The binder covered an exposed β-strand of the bacterial HTH-type transcriptional repressor YvoA, together with a neighbouring hydrophobic patch bordered by charged residues.

Target sequence: MFEAYHLDKSKGAAPLYHQLKQILKKEIEEGNFIKGSLFPCEKDLMNTFGVSRTTVRQALGDLSNLGYLRGERGIGTIVTFSKINERMQSVISFSEEMQRHGVIMSTSHCSIGSEAASKYIAQHLDVKEGERVFHLIRVRCADSVPLVYSDTYLPGGLDLPLNEATYNASLYDFLRKERDIVVASAQDTLEAMLADGQMAAFLKIPLYTAVFKRTRKGFDQDGRQVEFSVSCYPGEKYKYTIEL

Starting minibinder, 74 residues: GVFEITIPMPDNPAAREVARELRRVFGGDDDDVSVDDDDITLRVPFDDDDDFQFAKLLNVILYLIARVELSARR

The predicted pose of the binder on its target:
């Protein structure tokens, strides 16, 4: 199954985990492992490619972050890669079409700084405690009405400009164009909560108004984490009529 | 890109019906919309950080949750 692939173990070659990741990613994308099937375990991959367990775990971890694999307790690693569902795209696009008059997006607050990662941020951003990270806070608005408050941490290695005007537009577009980083996947958790004083002020909503919190871990095209953010959306600021 | 969105629904007996309605509306199979330990996981195609598009998706999800819960109450 993998016999046609060779890893370059020489000094100066790309790290072994990166080479392995690209091989496995290609095999999954080409359909040699179908969605829902069992993927080879760590031991099988170690033996097949002649690499350490640490190398295999890193490659599999990256693929899991990209949405190619998922660990199932008591079963093993399951392939989760599939083509994006066209109907899901149509539902999202239909919702946008129902709001088709030009919506003008803007930023009412933007601040960016650099700081040493706390233990909490280091854990959630997958960096070392004390490592320098960027901290970006934004309030994005639709037609001058606050839509979302975002509190974003990014690894210091991204070398982000501390010029706030840079982030009035899309952060992901900046990363792609200026740093060659594509946010290729994300792991989001949505929770309801009540607005605290800072959130209420930024979003121009009453204290204790219900908001929806999105906690995001964003991953680049290589499965490396490049973002940890908490975004808060006021409930029903924009109502949409959806015919289902 | 593919974004994986988890919606915790602890101790909510409607979680499986919500997942079923999400599949009906968005399409896809059990890996595109799944339930595990009362968490609903939805995998969606996103290519950027379009906050307006995400707010629209959030509203669809919330509408479907509310509709299912109202139907369950009869």
């Amino acid at each position: 199954m993998f016999e046609a692939y060779h890893l370059d173990k020489s000094k100066g070659a790309a790290p072994l985990y990166h080479q392995l990741k690209q091989i496995l990613k290609k095999e999954i994308e080409e359909g040699n492992f179908i969605k829902g099937s069992l993927f080879p375990c760590e031991k099988d991959l170690m033996n097949t490619f002649g690499v350490s367990r640490t190398t295999v775990r890193q490659a599999l971890g990256d693929l899991s972050n990209l949405g190619y694999l998922r660990g199932e307790r008591g079963i093993g690693t399951i392939v989760t890669f599939s083509k994006i569902n066209e109907r899901m795209q149509s539902v999202i696009s239909f919702s946008e079409e129902m709001q088709r008059h030009g919506v003008i997006m803007s930023t009412s607050h933007c601040s960016i700084g650099s700081e040493a990662a706390s233990k909490y941020i280091a854990q959630h951003l997958d960096v070392k405690e004390g490592e320098r990270v960027f901290h970006l806070i934004r309030v994005r608005c639709a037609d001058s009405v606050p839509l979302v408050y975002s509190d974003t941490y990014l690894p210091g290695g991204l070398d982000l400009p501390l010029n706030e005007a840079t982030y009035n537009a899309s952060l992901y577009d900046f990363l792609r164009k200026e740093r060659d980083i594509v946010v290729a996947s994300a792991q989001d958790t949505l929770e309801a909560m009540l607005a605290d004083g800072q959130m209420a002020a930024f979003l121009k909503i009453p204290l204790y108004t219900a908001v929806f919190k999105r906690t995001r871990k964003g991953f680049d095209q290589d499965g490396r984490q490049v973002e940890f953010s908490v975004s808060c959306y006021p409930g029903e600021k924009y109502k949409y009529t959806i015919e289902l | 890109g593919v974004f994986e969105i988890t919606i915790p629904m602890p101790d909510n007996p409607a979680a499986r019906e919500v997942a079923r309605e999400l599949r009906r509306v968005f399409g896809g199979d059990d890996d595109d919309v799944s339930v595990d330990d009362d968490d609903i996981t939805l995998r969606v195609p996103f290519d950027d950080d379009d906050d307006f598009q995400f707010a629209k998706l959030l509203n669809v999800i919330l509408y479907l949750i509310a509709r299912v819960e109202l139907s369950a109450r009869r």

The binder's first strand paired with target residues A184 to L190, its second helix lay across L190, F212 and Y233, and its first helix reached M88 and V91. All structures and effects here were predicted by computer, with nothing measured in a lab. Each step altered the template, meaning the best design so far.

## Step 1: D32Y+F54I

Binder loop residue D32 only grazed the target, while F54, on the second helix, rested against target L190, R214 and Y233. Predicted affinity fell sharply, and the pair was dropped. No reliable binding mode emerged; losing the aromatic ring may have mattered, but neither substitution was tested alone.

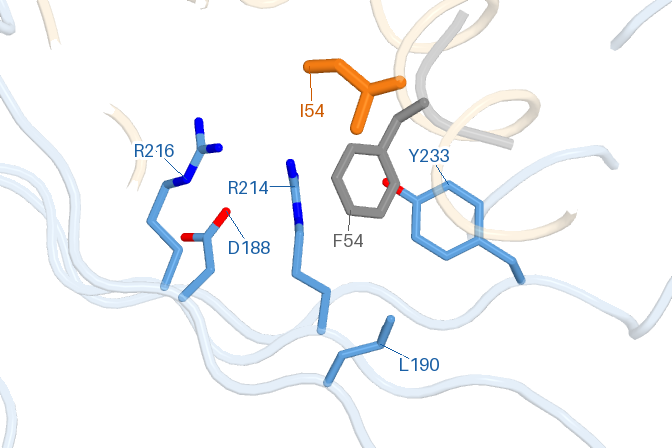
F54I near target L190, R214 and Y233, with the old side chain gray, the new one orange and target residues blue. These views use one predicted model apiece and draw its polar contacts as dashes; a bond that most other predictions lack is treated as absent in the text.

## Step 2: G1R+I5L

On the binder's first strand, G1 skirted target I84 and A184, and I5 contacted D188 and L190. A steep fall in predicted affinity left the template unchanged. The variant could not be placed with confidence, so contacts offered no explanation.

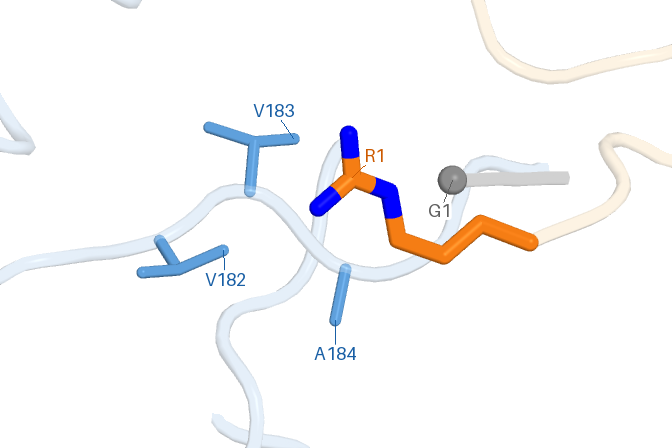
G1R beside target V182, V183 and A184.

## Step 3: F3M+E4Q+P45R

Binder F3 touched target Y172, S185, A186 and R216, E4 paired with A186 and D188, and third-strand P45 met I84, M88 and Q89. Predicted affinity held level, and the template stayed. M3 touched only D188, though binder F46 reached Y172 and S185, perhaps compensating. R45 retained I84 and Q89, and Q4 preserved the pairing, which ran through the backbone.

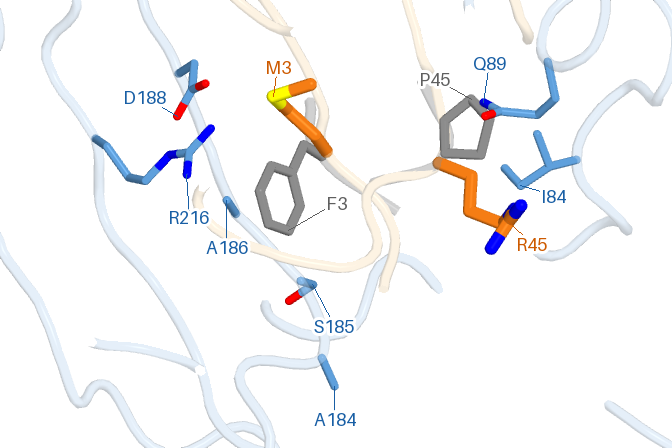
F3M+P45R with target I84, Q89, A186 and D188.

## Step 4: F26Y+F52L+V60R

Binder F26, on the first helix, contacted target M88 and V91; F52 lay among Q99, V103, M105, A142 and L147; V60 had no stable partner. With predicted affinity about unchanged, the set was not kept. The binder shifted, Y26 and R60 made no lasting contact, and L52 retained V103 and M105. Binder Y63 reached M88, possibly offsetting the losses.

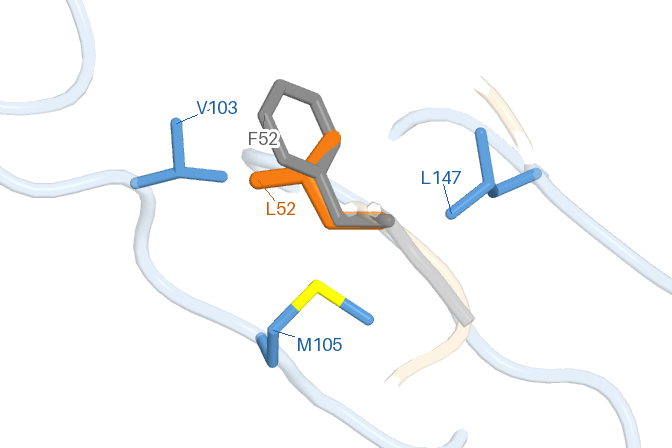
F52L near target V103, M105 and L147, with the old binder overlaid on the new pose.

## Step 5: K56R+Y63A

On the binder's second helix, K56 lay against target S95 and Q99, whereas Y63 lacked a steady contact. Predicted affinity rose, making this the template. R56 hydrogen-bonded to S95 and touched Q99 and Y240, and A63 met I242. Arginine's broad polar tip, the removal of a bulky ring, or both may have improved the fit.

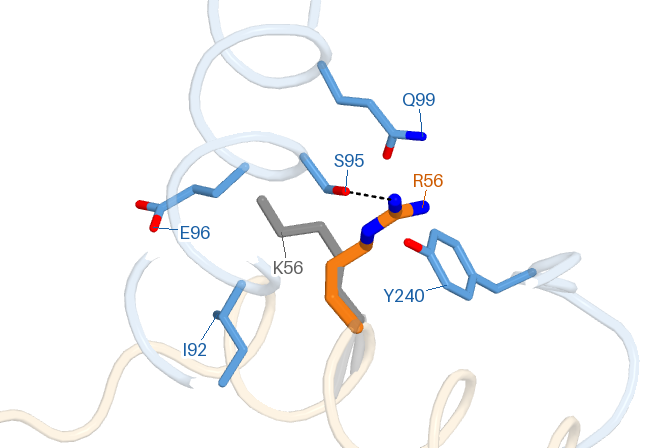
K56R with target S95, Q99 and Y240.

## Step 6: I7L+E21Y

Binder I7, on the first strand, brushed target L190, and first-helix E21 brushed L244. Predicted affinity fell a long way, so neither was retained. L7 actually settled against L190, while Y21 remained peripheral. A lost backbone hydrogen bond between binder V2 and target A186 suggested disturbed strand pairing.

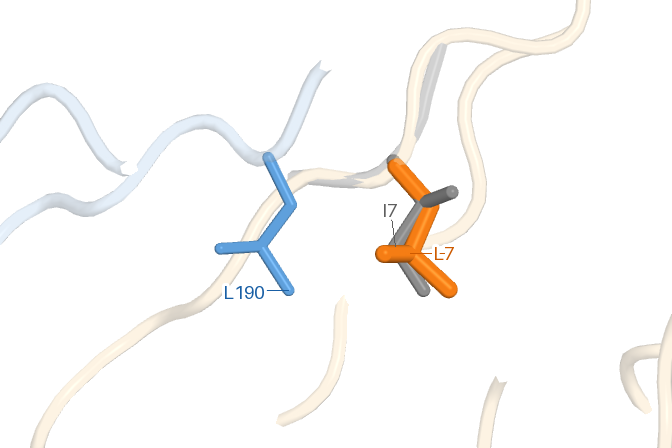
I7L beside target L190.

## Step 7: G1M+E4N+L64V

Binder G1 scarcely reached target A184, E4 paired with A186 and D188, and L64 touched I242. This set raised predicted affinity and was carried forward. M1 lay against Y172 and A184, N4 kept the backbone bonds, and V64 had no steady partner. Methionine's added nonpolar contact was a plausible, though unisolated, contributor.

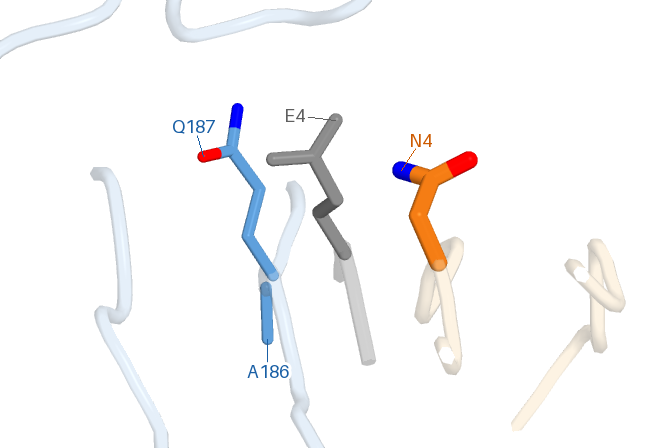
E4N alongside target A186 and Q187.

## Step 8: L58V+L62M

Both binder leucines faced target F212 from the second helix, with L58 also touching Y233. Predicted affinity rose, and both substitutions entered the template. In a shifted pose, V58 added L190 and M62 added G235. A shorter side chain next to a flexible one may have seated the helix better on this hydrophobic patch.

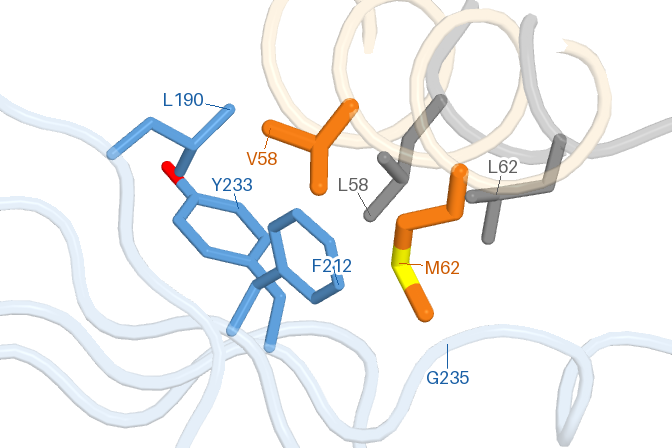
L58V+L62M against target L190, F212, Y233 and G235.

## Step 9: I5P+F52L+R67A

Binder I5 contacted target D188; F52 met F94, M105, R140 and L147; R67 touched L244. The result was a large fall in predicted affinity, and the set was discarded. The binder moved, placing P5 on L190, L52 on V103 and L147, and A67 on I242. Proline suits strands poorly, which could explain why binder N4 lost its backbone bond to A186.

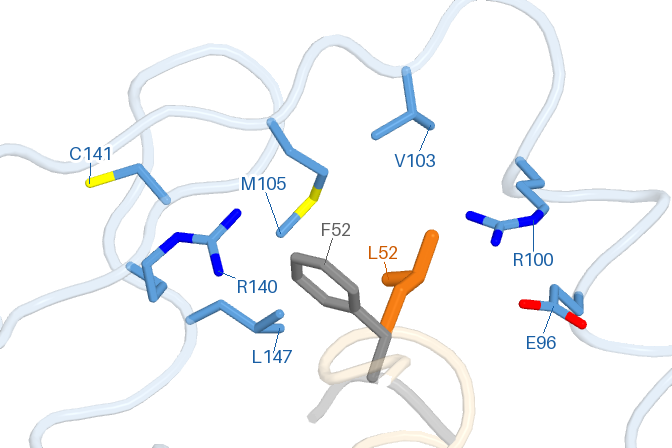
F52L among target V103, M105, R140 and L147.

## Step 10: P8F+R24I

Binder P8, on the first strand, rested on target T189, while R24 grazed R87 and L244. Predicted affinity fell, and the template stood. F8 gained E191 and a backbone bond to L190, and I24 stayed marginal. Losses elsewhere, including binder V2's backbone bond to A184, may have outweighed those gains.

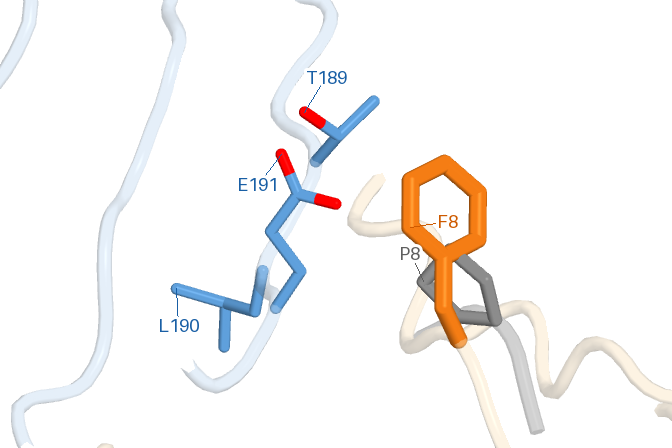
P8F beside target T189, L190 and E191.

## Step 11: T6S+V58R

Binder T6 made backbone bonds to target D188 and L190, and V58 sat among L190, F212 and Y233. The pair was rejected as predicted affinity fell steeply. No dependable pose was found, probably because a long, charged arginine fitted badly in that hydrophobic site, although serine could also have weakened the strand.

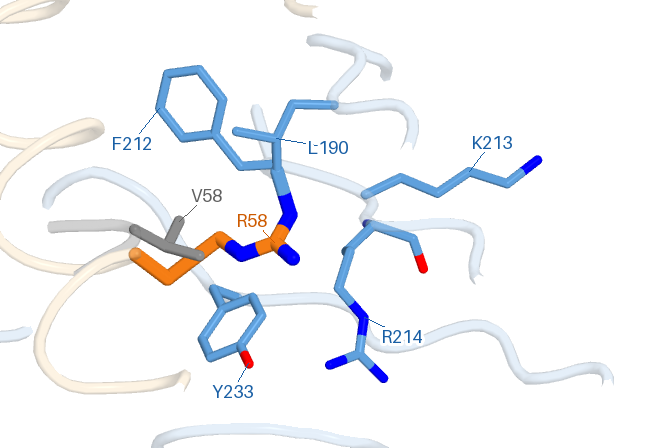
V58R with target L190, F212 and Y233.

## Step 12: F3Y+N59R

Binder F3 contacted target A186 and R216; N59 only skimmed G235, E236 and I242. Predicted affinity hardly moved, leaving the template in place. Y3 kept the same partners, while R59 hydrogen-bonded to the G235 backbone and touched Y238 and I242. The cost of partly burying a charge perhaps cancelled these gains.

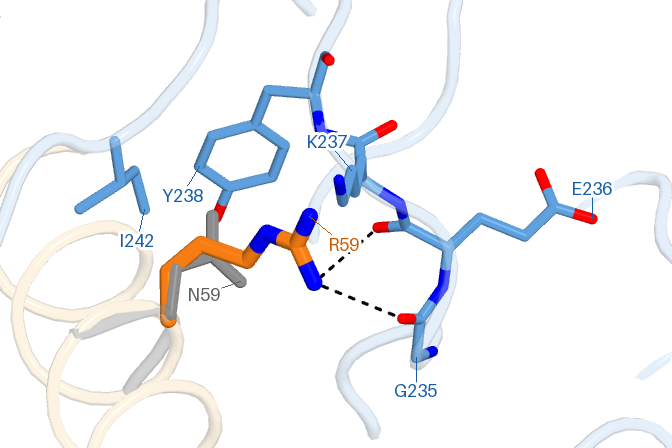
N59R near target G235, Y238 and I242.

## Step 13: G27P+R67S

Binder loop residue G27 lightly touched target N85 and R87, and R67 leaned on L244. Predicted affinity fell, so the pair was set aside. P27 met R87 and V91, but S67 lost contact, and the shifted binder's F52 left F94 and R140. Either a stiffer loop or the shorter side chain could have been responsible.

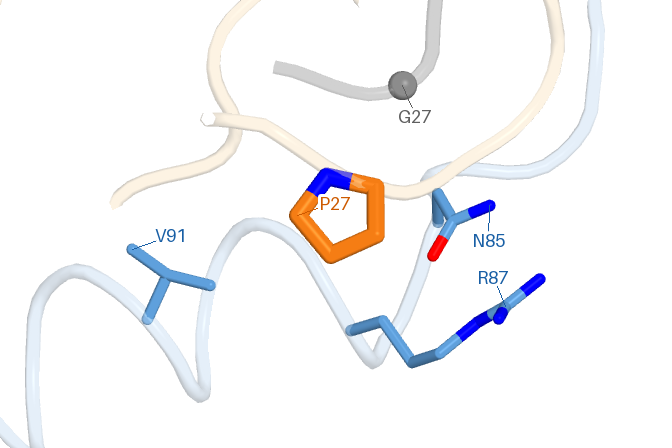
G27P with target N85, R87 and V91.

## Step 14: N59F+A66E

On the binder's second helix, N59 hovered near target G235, E236 and I242, and A66 had no regular partner. A rise in predicted affinity made this the template. F59 nestled among L147, Y233, P234 and Y238, while E66 made no stable contact. Filling that largely aromatic pocket with a ring seemed the likelier cause.

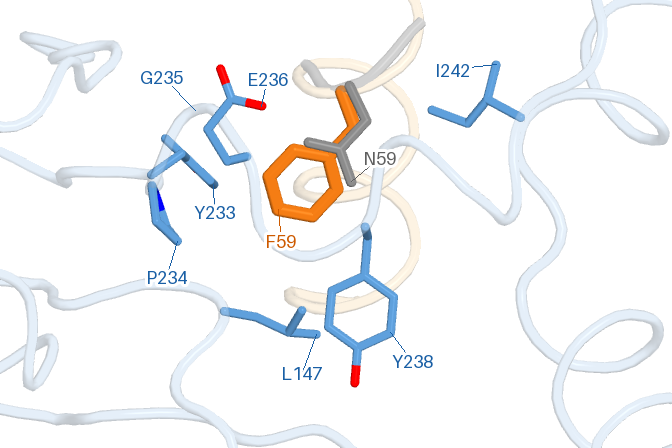
N59F among target L147, Y233, P234 and Y238.

## Step 15: R43N+F54Q

Binder R43, on the third strand, touched target G67, and F54 lay against R214. Predicted affinity fell, and neither substitution was kept. N43 only grazed I84, while Q54 hydrogen-bonded to R214 and R216. Those bonds may not have repaid the loss of the ring and of binder D51's salt bridge to R138.

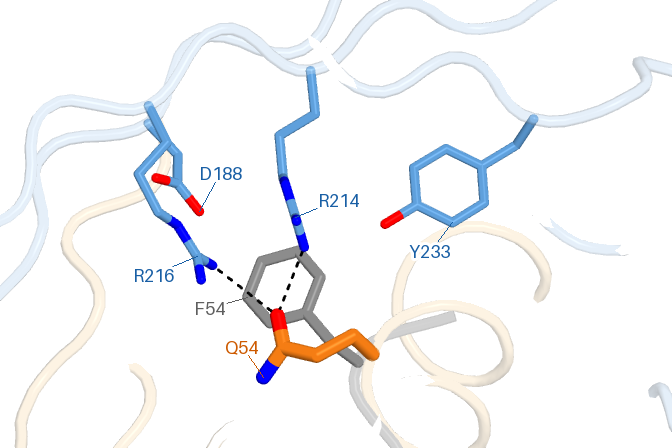
F54Q near target R214 and R216.

## Step 16: F54L+E66N

Binder F54 contacted target R214, whereas E66 had no steady partner. Predicted affinity fell far below that of the template, which was retained. No trustworthy pose remained. All three replacements of F54 had accompanied falls, suggesting that its flat ring suited the neighbouring arginine, although none was tested alone.

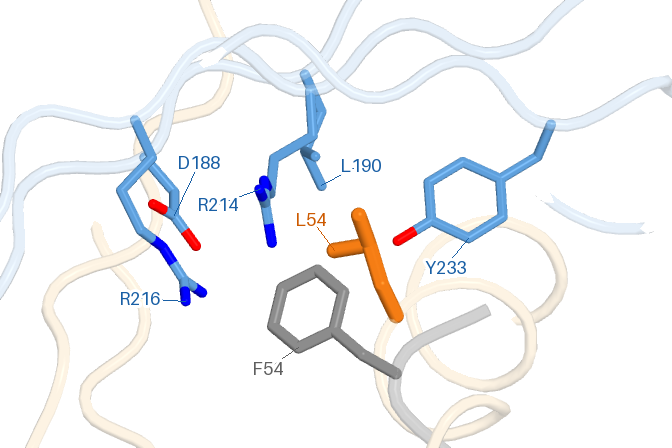
F54L with target L190, R214 and Y233.

## Step 17: P8L+E21R+D32Q

Binder P8 touched target T189 and E191, E21 lacked a stable contact, and D32 formed a salt bridge with K35. The set lowered predicted affinity and was dropped. L8 added a backbone bond to L190 and R21 found no partner. Neutral Q32 lost the bridge, and binder D31 lost another to R70, so weaker charge pairing was a possible cause.

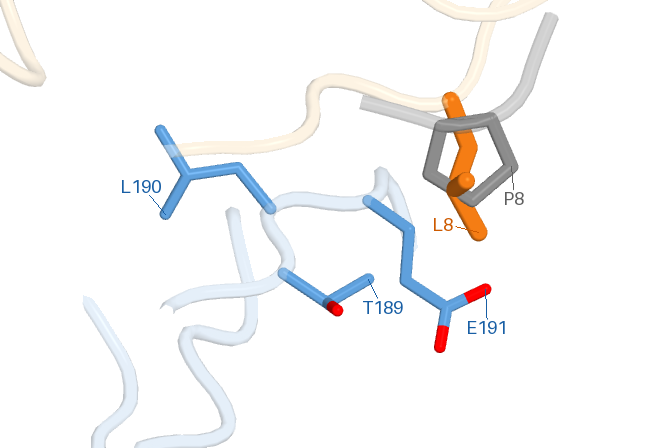
P8L beside target T189, L190 and E191.

## Step 18: I5R+V64L

Binder I5 lay against target D188, and V64 against L244. Predicted affinity fell heavily, and the template stayed. The variant had no reliable placement. Despite the nearby aspartate, arginine may have disrupted packing along the paired strand; leucine and proline here had also accompanied large falls.

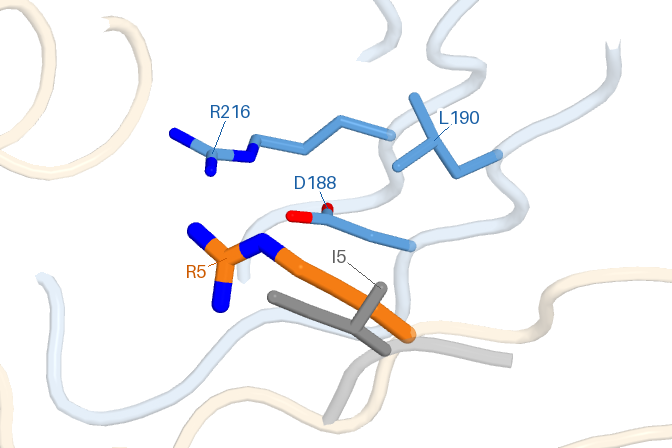
I5R near target D188, L190 and R216, with the variant overlaid on the earlier design's pose.

## What the predictions favored

The best design came from step 14 and carried G1M+E4N+K56R+L58V+N59F+L62M+Y63A+L64V+A66E. Its interface was confidently modelled, with predicted affinity far above that of the start.

Final sequence: MVFNITIPMPDNPAAREVARELRRVFGGDDDDVSVDDDDITLRVPFDDDDDFQFARLVFVIMAVIERVELSARR

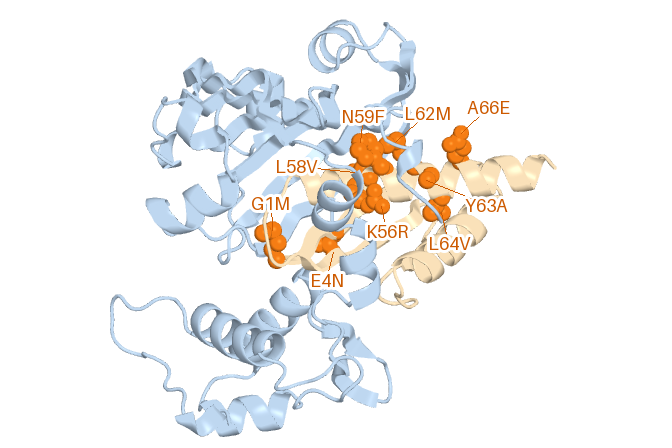
The final complex, with the target pale blue, the binder pale orange and side chains that differ from the start as orange spheres.

The predictions favored a binder strand whose positions 2, 4 and 6 paired through the backbone with target A184 to L190, with methionine at 1, β-branched isoleucine at 5 and proline at 8. Positions 3 and 4 tolerated some variety.

On the binder's second helix, they favored aromatic rings at 54 and 59, compact V58 and flexible M62 over target F212, arginine at 56 near E97, and a small residue at 63. Acidic binder residues 29, 31, 32 and 51 complemented target K35, R70, R138 and R140.

Since substitutions always came in groups, these preferences remained inferences. The predictions argued against replacing binder I5, P8 or F54, putting a charge at 58, or adding local contacts at the expense of existing strand pairing and salt bridges.